The target is the molybdopterin synthase sulfur carrier subunit from Acetobacter.

Target sequence: MSADVTVLYFAALRERMGRSRDILTLSENTRTVGALLMERRKVDPTLDAALSGPGTLRVAVNRQLSDLSAPVQAGDEVAVFPPMTGG

Starting nanobody, numbered sequentially along the chain: EVQLVESGGGLVQAGGSLRLFCAASGFTVSGYDMAWLRQAPGKRREWVALITTEGIKFYAKSVKDRFTISRDNAKNTVSLQMNSLKPEDTAIYFCAKEDYGEDTATVSWGQGTQVTVSS

Predicted starting complex, target first:
Amino acid sequence: MSADVTVLYFAALRERMGRSRDILTLSENTRTVGALLMERRKVDPTLDAALSGPGTLRVAVNRQLSDLSAPVQAGDEVAVFPPMTGG
Amino acid sequence: EVQLVESGGGLVQAGGSLRLFCAASGFTVSGYDMAWLRQAPGKRREWVALITTEGIKFYAKSVKDRFTISRDNAKNTVSLQMNSLKPEDTAIYFCAKEDYGEDTATVSWGQGTQVTVSS
Repeated sequence: MSADVTVLYFAALRERMGRSRDILTLSENTRTVGALLMERRKVDPTLDAALSGPGTLRVAVNRQLSDLSAPVQAGDEVAVFPPMTGG
Repeated sequence: EVQLVESGGGLVQAGGSLRLFCAASGFTVSGYDMAWLRQAPGKRREWVALITTEGIKFYAKSVKDRFTISRDNAKNTVSLQMNSLKPEDTAIYFCAKEDYGEDTATVSWGQGTQVTVSS
């Protein structure tokens, strides 16, 4: 019984991952989007590769566009989009 | 050639409404995530709203429940309905096509349309 967060992968990230979502467990050290993703990347090389590269990650919490410092709580939905570079 | 042309901006009183339109050519809007960004003077460009190819919509906290992004595939347009406008919404608004390449996404946007909200 754990504090779980649903992570949704969009666009090319979903294809790179080969799946559209993961269920990740919150801990004392993973109370922000950034921390949550950092911990998962340590054990998921596919996610680590998919989130690596130039550009800034775009994330949303419960359909609200946010950044990696955004807090997360049990039951939250975190959307992740590939890093972007743009002109 | 890919083109995005924003329109519908103008001067409006606080509390008022505007609807922005983005006419796309050279691609079909249904095939890409589409977004609205804005840039106020002296500020970074920020994402305002996003609609995915699946039709899922995302909004910045500052505009949630006031702005609605929509896509009209038949007209090849994207729109942004802006209600309950505030002076803080004053900015140049850009329509963006998000093209997700092999490693990173590439964003194309138009020249923008000015929205000015007076108090």

All structures here are computed, and each outcome comes from comparing predicted interfaces, not from measurement.

## Variant 1: F58R, Y59V

The F58R/Y59V variant's predicted affinity for the target falls sharply. In the starting design, Phe58 of CDR2 lies against the target's Phe10, Ala60, Arg63, Leu65, Ala79 and Phe81, while the binder's Tyr59 makes backbone hydrogen bonds to target Arg63 and Leu65. The variant cannot be placed reliably, plausibly because a charged arginine suits this largely hydrophobic patch poorly. The starting design remains the incumbent, the best so far.

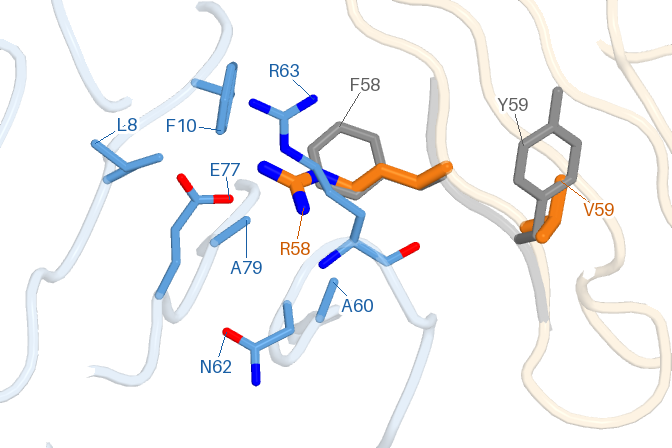
F58R and Y59V laid onto the earlier pose, with old side chains gray, new ones orange, and target residues, including Phe10 and Arg63, blue. In every panel, a dashed line is a polar contact in that particular model; only those that persist from model to model count as bonds in the text.

## Variant 2: Y59K, Y100V, D103L

The Y59K/Y100V/D103L variant is dropped, as it is predicted to bind worse. In CDR3, Tyr100 touches target Ala11 and Pro82 and hydrogen-bonds to target Arg58, whereas valine reaches only target Ala12. Lysine preserves the backbone bonds at 59, and Leu103 gains a contact with target Arg16. Losing the tyrosine's ring and hydroxyl may outweigh that gain.

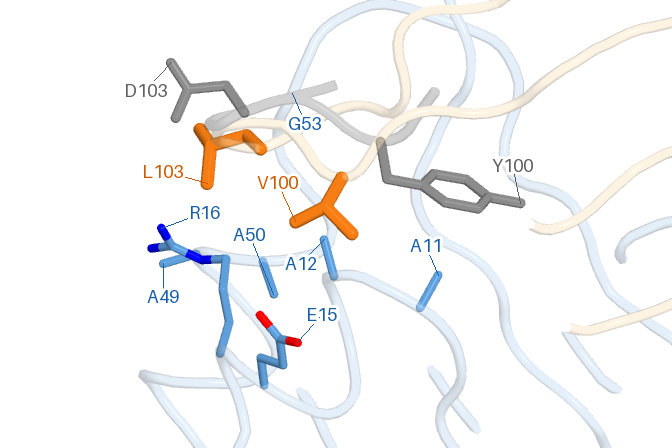
Y100V and D103L, with target Ala11, Ala12 and Arg16.

## Variant 3: K57L, A105S, V107L

With K57L, A105S and V107L, the binder is expected to bind more avidly, and it becomes the incumbent. In CDR3, Ser105 trades alanine's contact with target Met84 for backbone hydrogen bonds to target Pro83 and Thr85. Leu107 still rests on that methionine, and CDR2 position 57 still only grazes target Arg63. Closer backbone pairing may explain the improvement, though no mutation is tested alone.

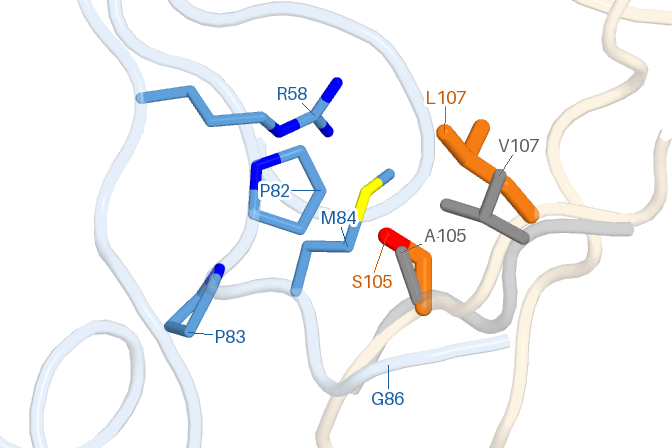
A105S and V107L, with target Pro82, Pro83 and Met84.

## Variant 4: Y100I, T106H

The Y100I/T106H variant's modelled affinity decreases. Binder position 100 shifts from target Ala11 to Ala12, and position 106 from target Thr85 to Gly87. The binder's Glu98 also loses touch with target Met84, suggesting a less snug fit for CDR3. Neither mutation is kept.

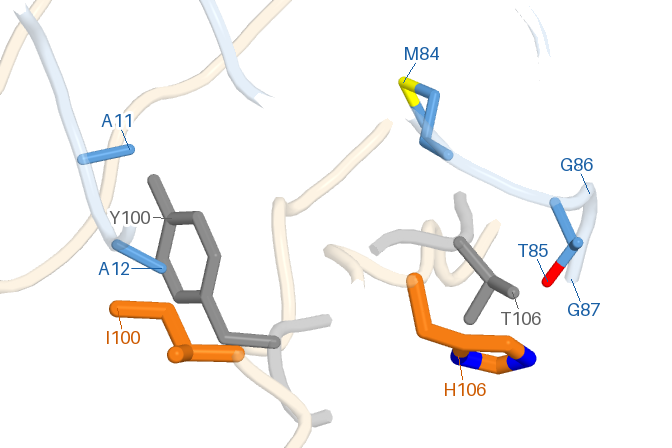
T106H and Y100I, with target Ala11, Ala12, Thr85 and Gly87.

## Variant 5: L50W, S105A

The L50W/S105A variant is set aside for weaker predicted binding. In CDR2, Trp50 keeps leucine's contact with target Phe81 and adds target Arg58. Ala105 retains both backbone bonds and picks up target Pro82. These contacts do not explain the decline, although tryptophan may be too bulky here.

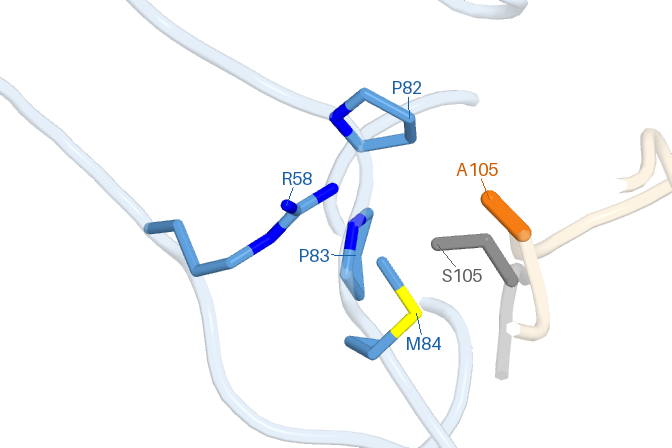
S105A, with target Pro82, Pro83 and Met84.

## Variant 6: G101Y, E102G, S105A

With G101Y, E102G and S105A, the binder is predicted to hold the target more tightly, and all three CDR3 mutations carry forward. Ala105 keeps the backbone bonds to target Pro83 and Thr85, which evidently need no serine hydroxyl, and adds contact with target Met84. Position 101 has no stable contact before or after, and 102 goes from grazing target Arg16 to grazing target Ala12. Any benefit from these two is probably indirect, perhaps through loop shape.

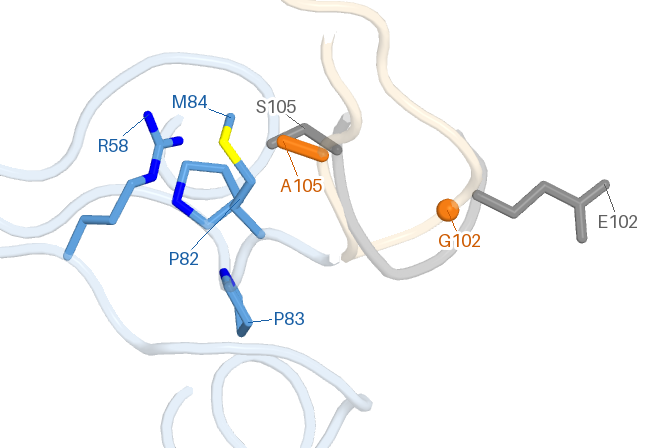
S105A and E102G, with target Pro82, Pro83 and Met84.

## Variant 7: I56D, Y59T, A105W

The I56D/Y59T/A105W variant's computed affinity drops steeply, so the incumbent stands. Trp105 spreads over target Arg16, Pro82, Pro83 and Met84 but forfeits both backbone bonds. In CDR2, Thr59 keeps its backbone bonds, and Asp56 replaces isoleucine's packing against target Arg63 with a salt bridge, while putting a charge beside target Phe10. The lost pairing at 105 and a carboxylate against a nonpolar ring are both plausible costs.

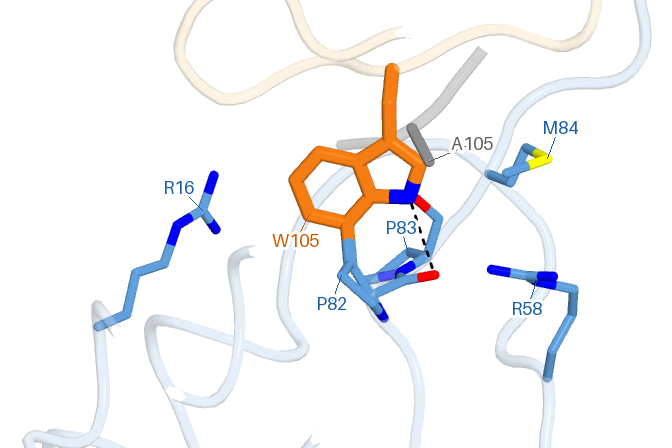
A105W, with target Arg16, Pro82, Pro83 and Met84.

## Variant 8: Y59R, E98F, D103P

The Y59R/E98F/D103P variant is discarded, with far worse predicted binding. Two CDR3 salt bridges disappear: Glu98 to target Arg58, and Asp103 to target Arg16. Phe98 retains only the contact with target Met84, Pro103 bonds to target Arg16 through the backbone, and Arg59 pairs as tyrosine does. Removing two acids and adding a base probably suits this arginine-rich surface poorly.

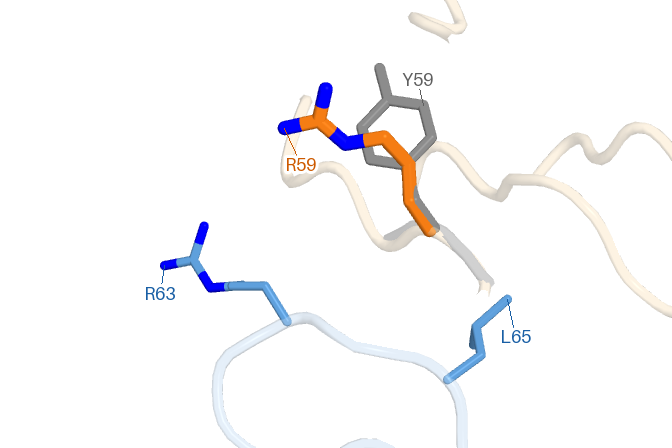
Y59R, with target Arg63 and Leu65.

## Variant 9: Y59E, E98Y, Y100I

With Y59E, E98Y and Y100I, the binder is expected to bind much less avidly, and the incumbent stays. Tyr98 gives up the salt bridge and merely brushes target Arg58, Phe81 and Met84. Ile100 holds target Ala11 and Ala12 but loses Pro82. Glu59 keeps its backbone bonds, so the contacts point toward CDR3 as the likelier cause.

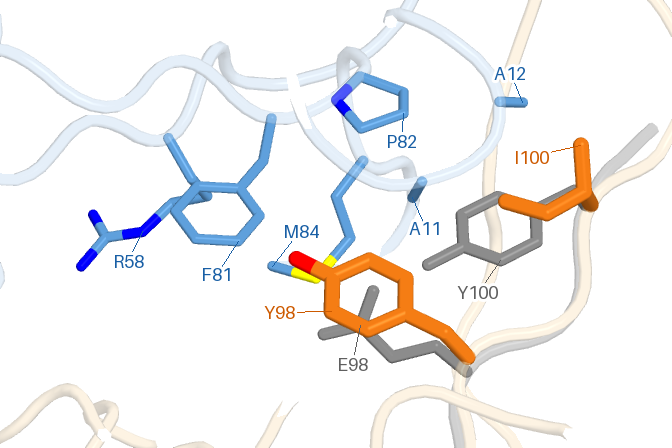
E98Y and Y100I, with target Ala11, Ala12, Arg58 and Met84.

## Variant 10: D33P, F58G

The D33P/F58G variant's predicted affinity decreases greatly, and it is rejected. No dependable binding geometry emerges. Asp33 in CDR1 only skims target Ala11, whereas the binder's Phe58 covers the patch around target Phe10 and Phe81. Deleting that ring is the obvious suspect, though proline could also distort CDR1.

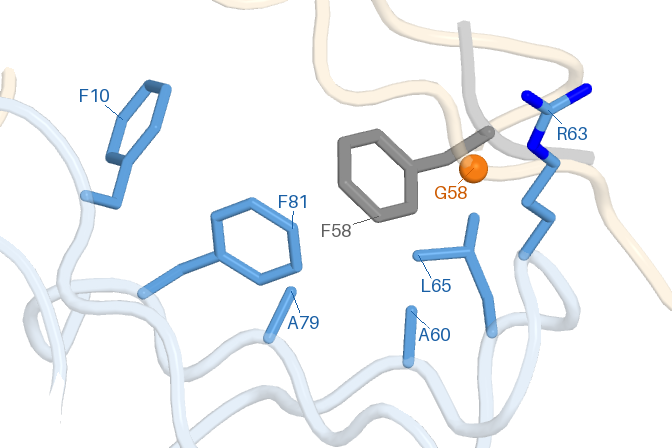
F58G, with target Phe10, Ala60, Leu65 and Phe81.

## Variant 11: D33L, A105S

The D33L/A105S variant is a keeper: it is predicted to bind better and becomes the incumbent. Where aspartate hardly reaches the target, Leu33 settles against target Ala11 and Phe81, a natural match of nonpolar surfaces. Ser105 loses the backbone bond to target Pro83 but keeps the one to Thr85, touches target Pro82 and Met84, and hydrogen-bonds to target Arg16. Meanwhile, the binder's Glu98 exchanges its salt bridge for a hydrogen bond to the backbone of target Ala12. Either mutation, or both, could supply the gain.

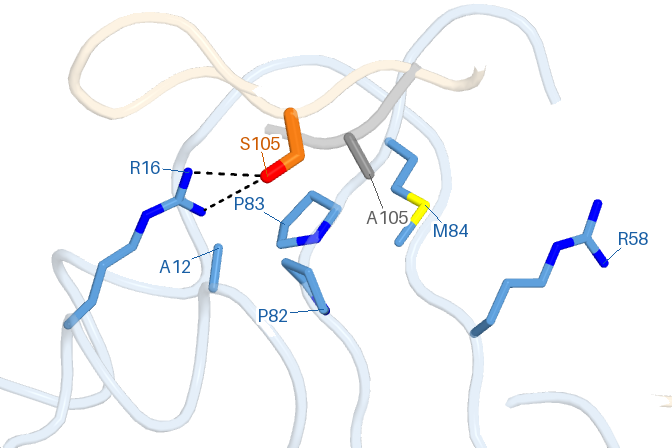
A105S, with target Arg16, Pro82, Pro83 and Met84.

## Variant 12: L33Y, E54G

With L33Y and E54G, modelled binding is far weaker, and neither is retained. Tyr33 keeps leucine's contacts and adds target Phe10 and a hydrogen bond to the backbone of target Ala11. In CDR2, however, glycine removes Glu54's salt bridge to target Arg14 and its contact with Phe10. That loss may dominate, although CDR3 contacts also rearrange.

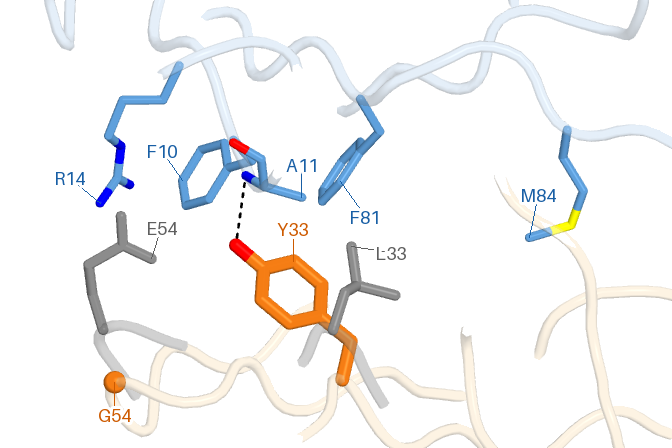
L33Y and E54G, with target Phe10, Ala11, Arg14 and Phe81.

## Variant 13: F58Y, Y59W, S105F

The F58Y/Y59W/S105F variant's computed affinity declines, leaving the incumbent in place. Tyr58 meets the same residues as phenylalanine, and Trp59 adds packing against target Arg63 and Gln64. Phe105 touches more of the target than serine but loses the hydrogen bond to target Arg16, and the binder's Leu107 loses its backbone bond to target Thr85. The extra packing may not repay those bonds, or the cost of a hydroxyl in the hydrophobic patch.

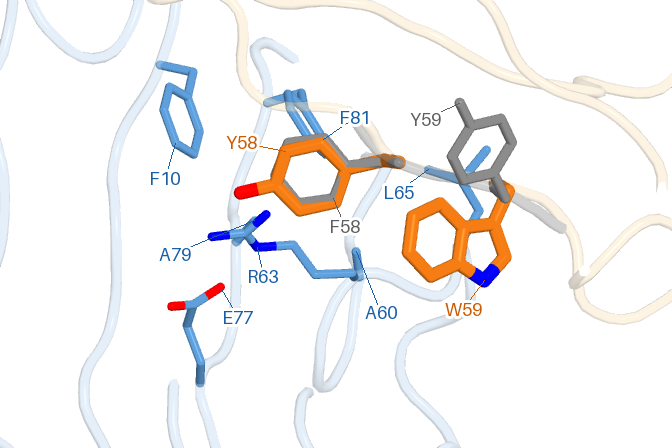
F58Y and Y59W, with target Phe10, Arg63, Leu65 and Phe81.

## Variant 14: E54R, F58S, Y59I

The E54R/F58S/Y59I variant is dropped, being predicted to bind far worse. Its position on the target is too uncertain to assign contacts. Arginine at 54 would presumably repel target Arg14, the glutamate's partner, and a small polar serine at 58 is unlikely to replace an aromatic ring.

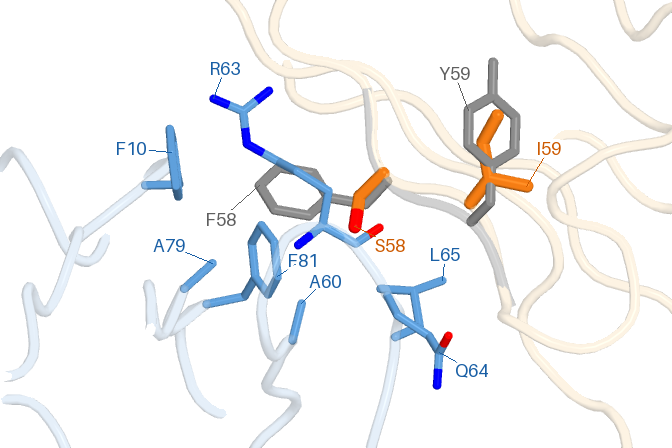
F58S and Y59I laid onto the earlier pose, with target Phe10, Arg63 and Leu65.

## Variant 15: E98D, G102D, S105T

With E98D, G102D and S105T, the binder is expected to bind much more weakly, so the incumbent holds. The shorter Asp98 still touches target Met84 but no longer reaches target Ala11 or the Ala12 backbone. Thr105 bonds to target Pro83 instead of Arg16 and Thr85, and the binder's Leu107 also loses its backbone bond. Asp102 gains a backbone bond to target Arg16, apparently too little to compensate. Even conservative mutations may upset a closely fitted loop.

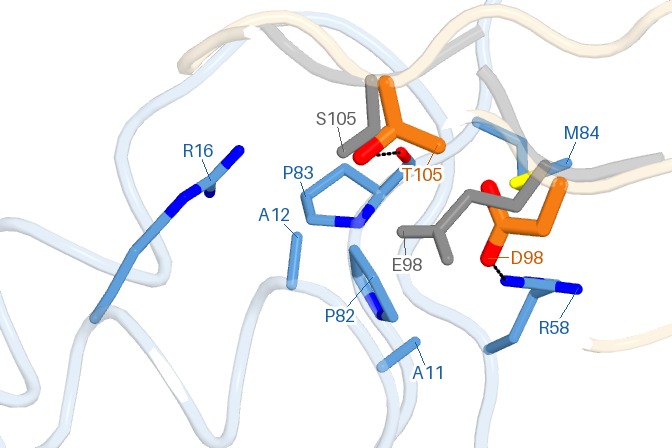
S105T and E98D, with target Ala12, Arg16, Pro83 and Met84.

## Variant 16: E54A, I56T, L107V

The E54A/I56T/L107V variant's predicted affinity falls a long way, and it is not kept. Ala54 lets go of target Arg14 and Phe10, and Thr56 keeps target Arg63 but also leaves Phe10. Val107 stays on target Met84 without the backbone bond to Thr85. Each smaller side chain gives something up, so the blame may be shared.

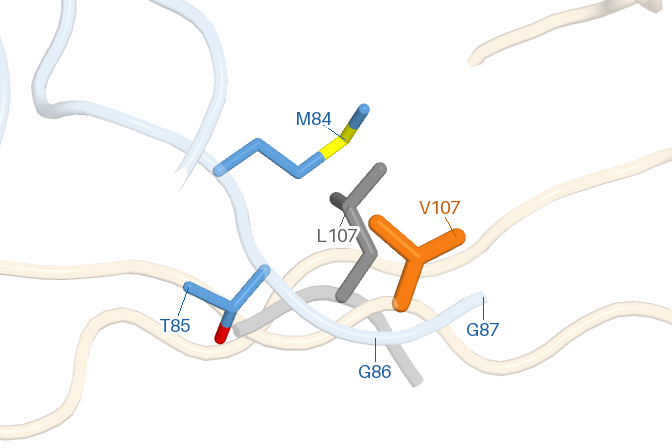
L107V, with target Met84, Thr85 and Gly86.

## Variant 17: L50Y, Y59V

The L50Y/Y59V variant is passed over, with worse modelled binding. Tyr50 keeps leucine's contacts with target Leu65 and Phe81 and adds a hydrogen bond to target Arg58, while Val59 preserves the backbone pairing. Elsewhere, salt bridges form to target Arg58 and Arg16, but the binder's Leu33 loses target Ala11, its Lys61 loses target Gln64, and its Glu98 loses the bond to target Ala12. As with tryptophan, a large ring at 50 may disturb the fit.

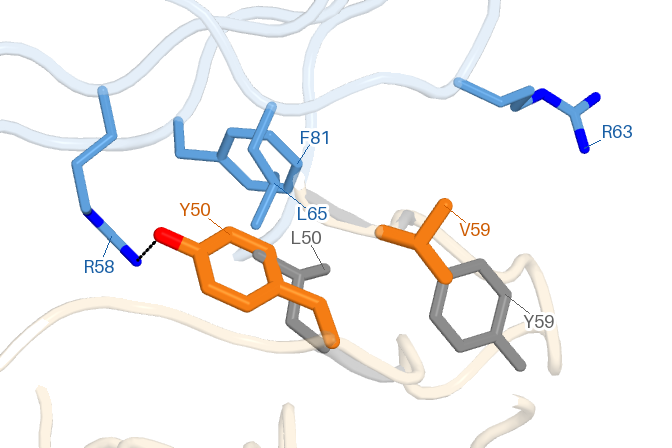
Y59V and L50Y, with target Arg58, Arg63, Leu65 and Phe81.

## Variant 18: F58E, Y59V

With F58E and Y59V, the binder is predicted to bind far less avidly, and both are discarded. The complex cannot be modelled with confidence. Glutamate thus joins arginine, glycine and serine at binder position 58, while tyrosine preserves the pose. Since Val59 still allows a defined pose in variant 17, the missing ring at 58 is the likelier cause.

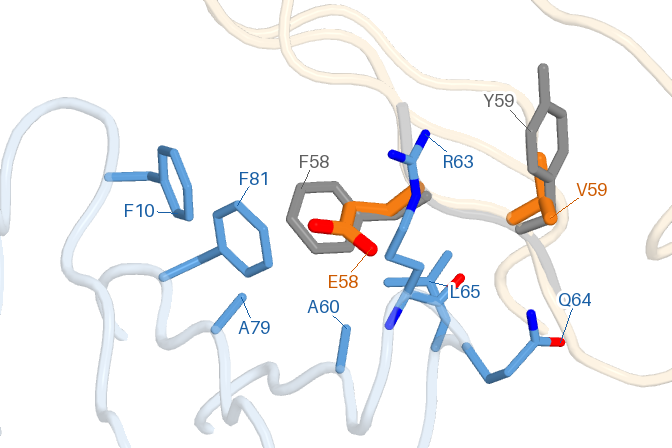
F58E and Y59V, with target Phe10, Arg63, Leu65 and Phe81.

## What the target wants

The best design is variant 11, which carries D33L, K57L, G101Y, E102G, A105S and V107L relative to the start. It is predicted to bind far better than the starting nanobody, with a confidently modelled interface.

Final sequence: EVQLVESGGGLVQAGGSLRLFCAASGFTVSGYLMAWLRQAPGKRREWVALITTEGILFYAKSVKDRFTISRDNAKNTVSLQMNSLKPEDTAIYFCAKEDYYGDTSTLSWGQGTQVTVSS

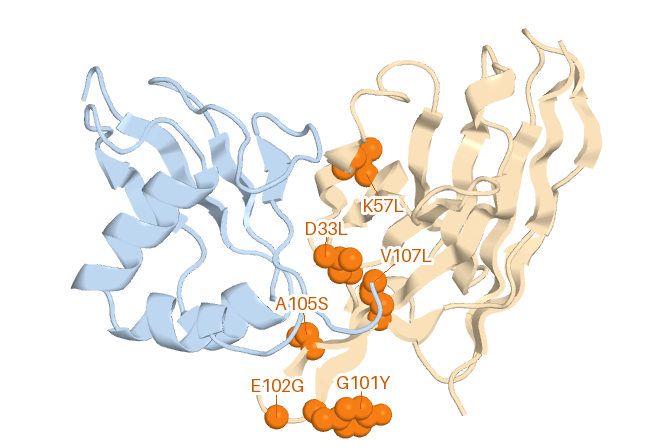
The final complex, with the target pale blue, the binder pale orange, and side chains that differ from the start as orange spheres.

Because the mutations come in groups, preferences at single positions are inferences. In CDR2, the predictions favor phenylalanine at 58 on the hydrophobic patch around target Phe10, Leu65 and Phe81. Aliphatic side chains complete this surface: the binder's Leu50 and Ile56, joined by Leu33 from CDR1. Glutamate at 54 supplies a partner for target Arg14. Position 59 pairs through its backbone with many side chains, but no variant replacing its tyrosine improves.

In CDR3, the predictions favor glutamate at 98 and tyrosine at 100, both beside target Ala12. They also favor a small serine or alanine at 105 and leucine at 107, which lie against target Met84 and pair with the backbone of target Thr85.

They disfavor removing the ring at binder position 58, losing glutamate at 54 or 98, making 56 polar, and enlarging 50 or 105. Added contacts appear to be worth little when they cost the hydrophobic anchor or the hydrogen bonds that seat CDR3.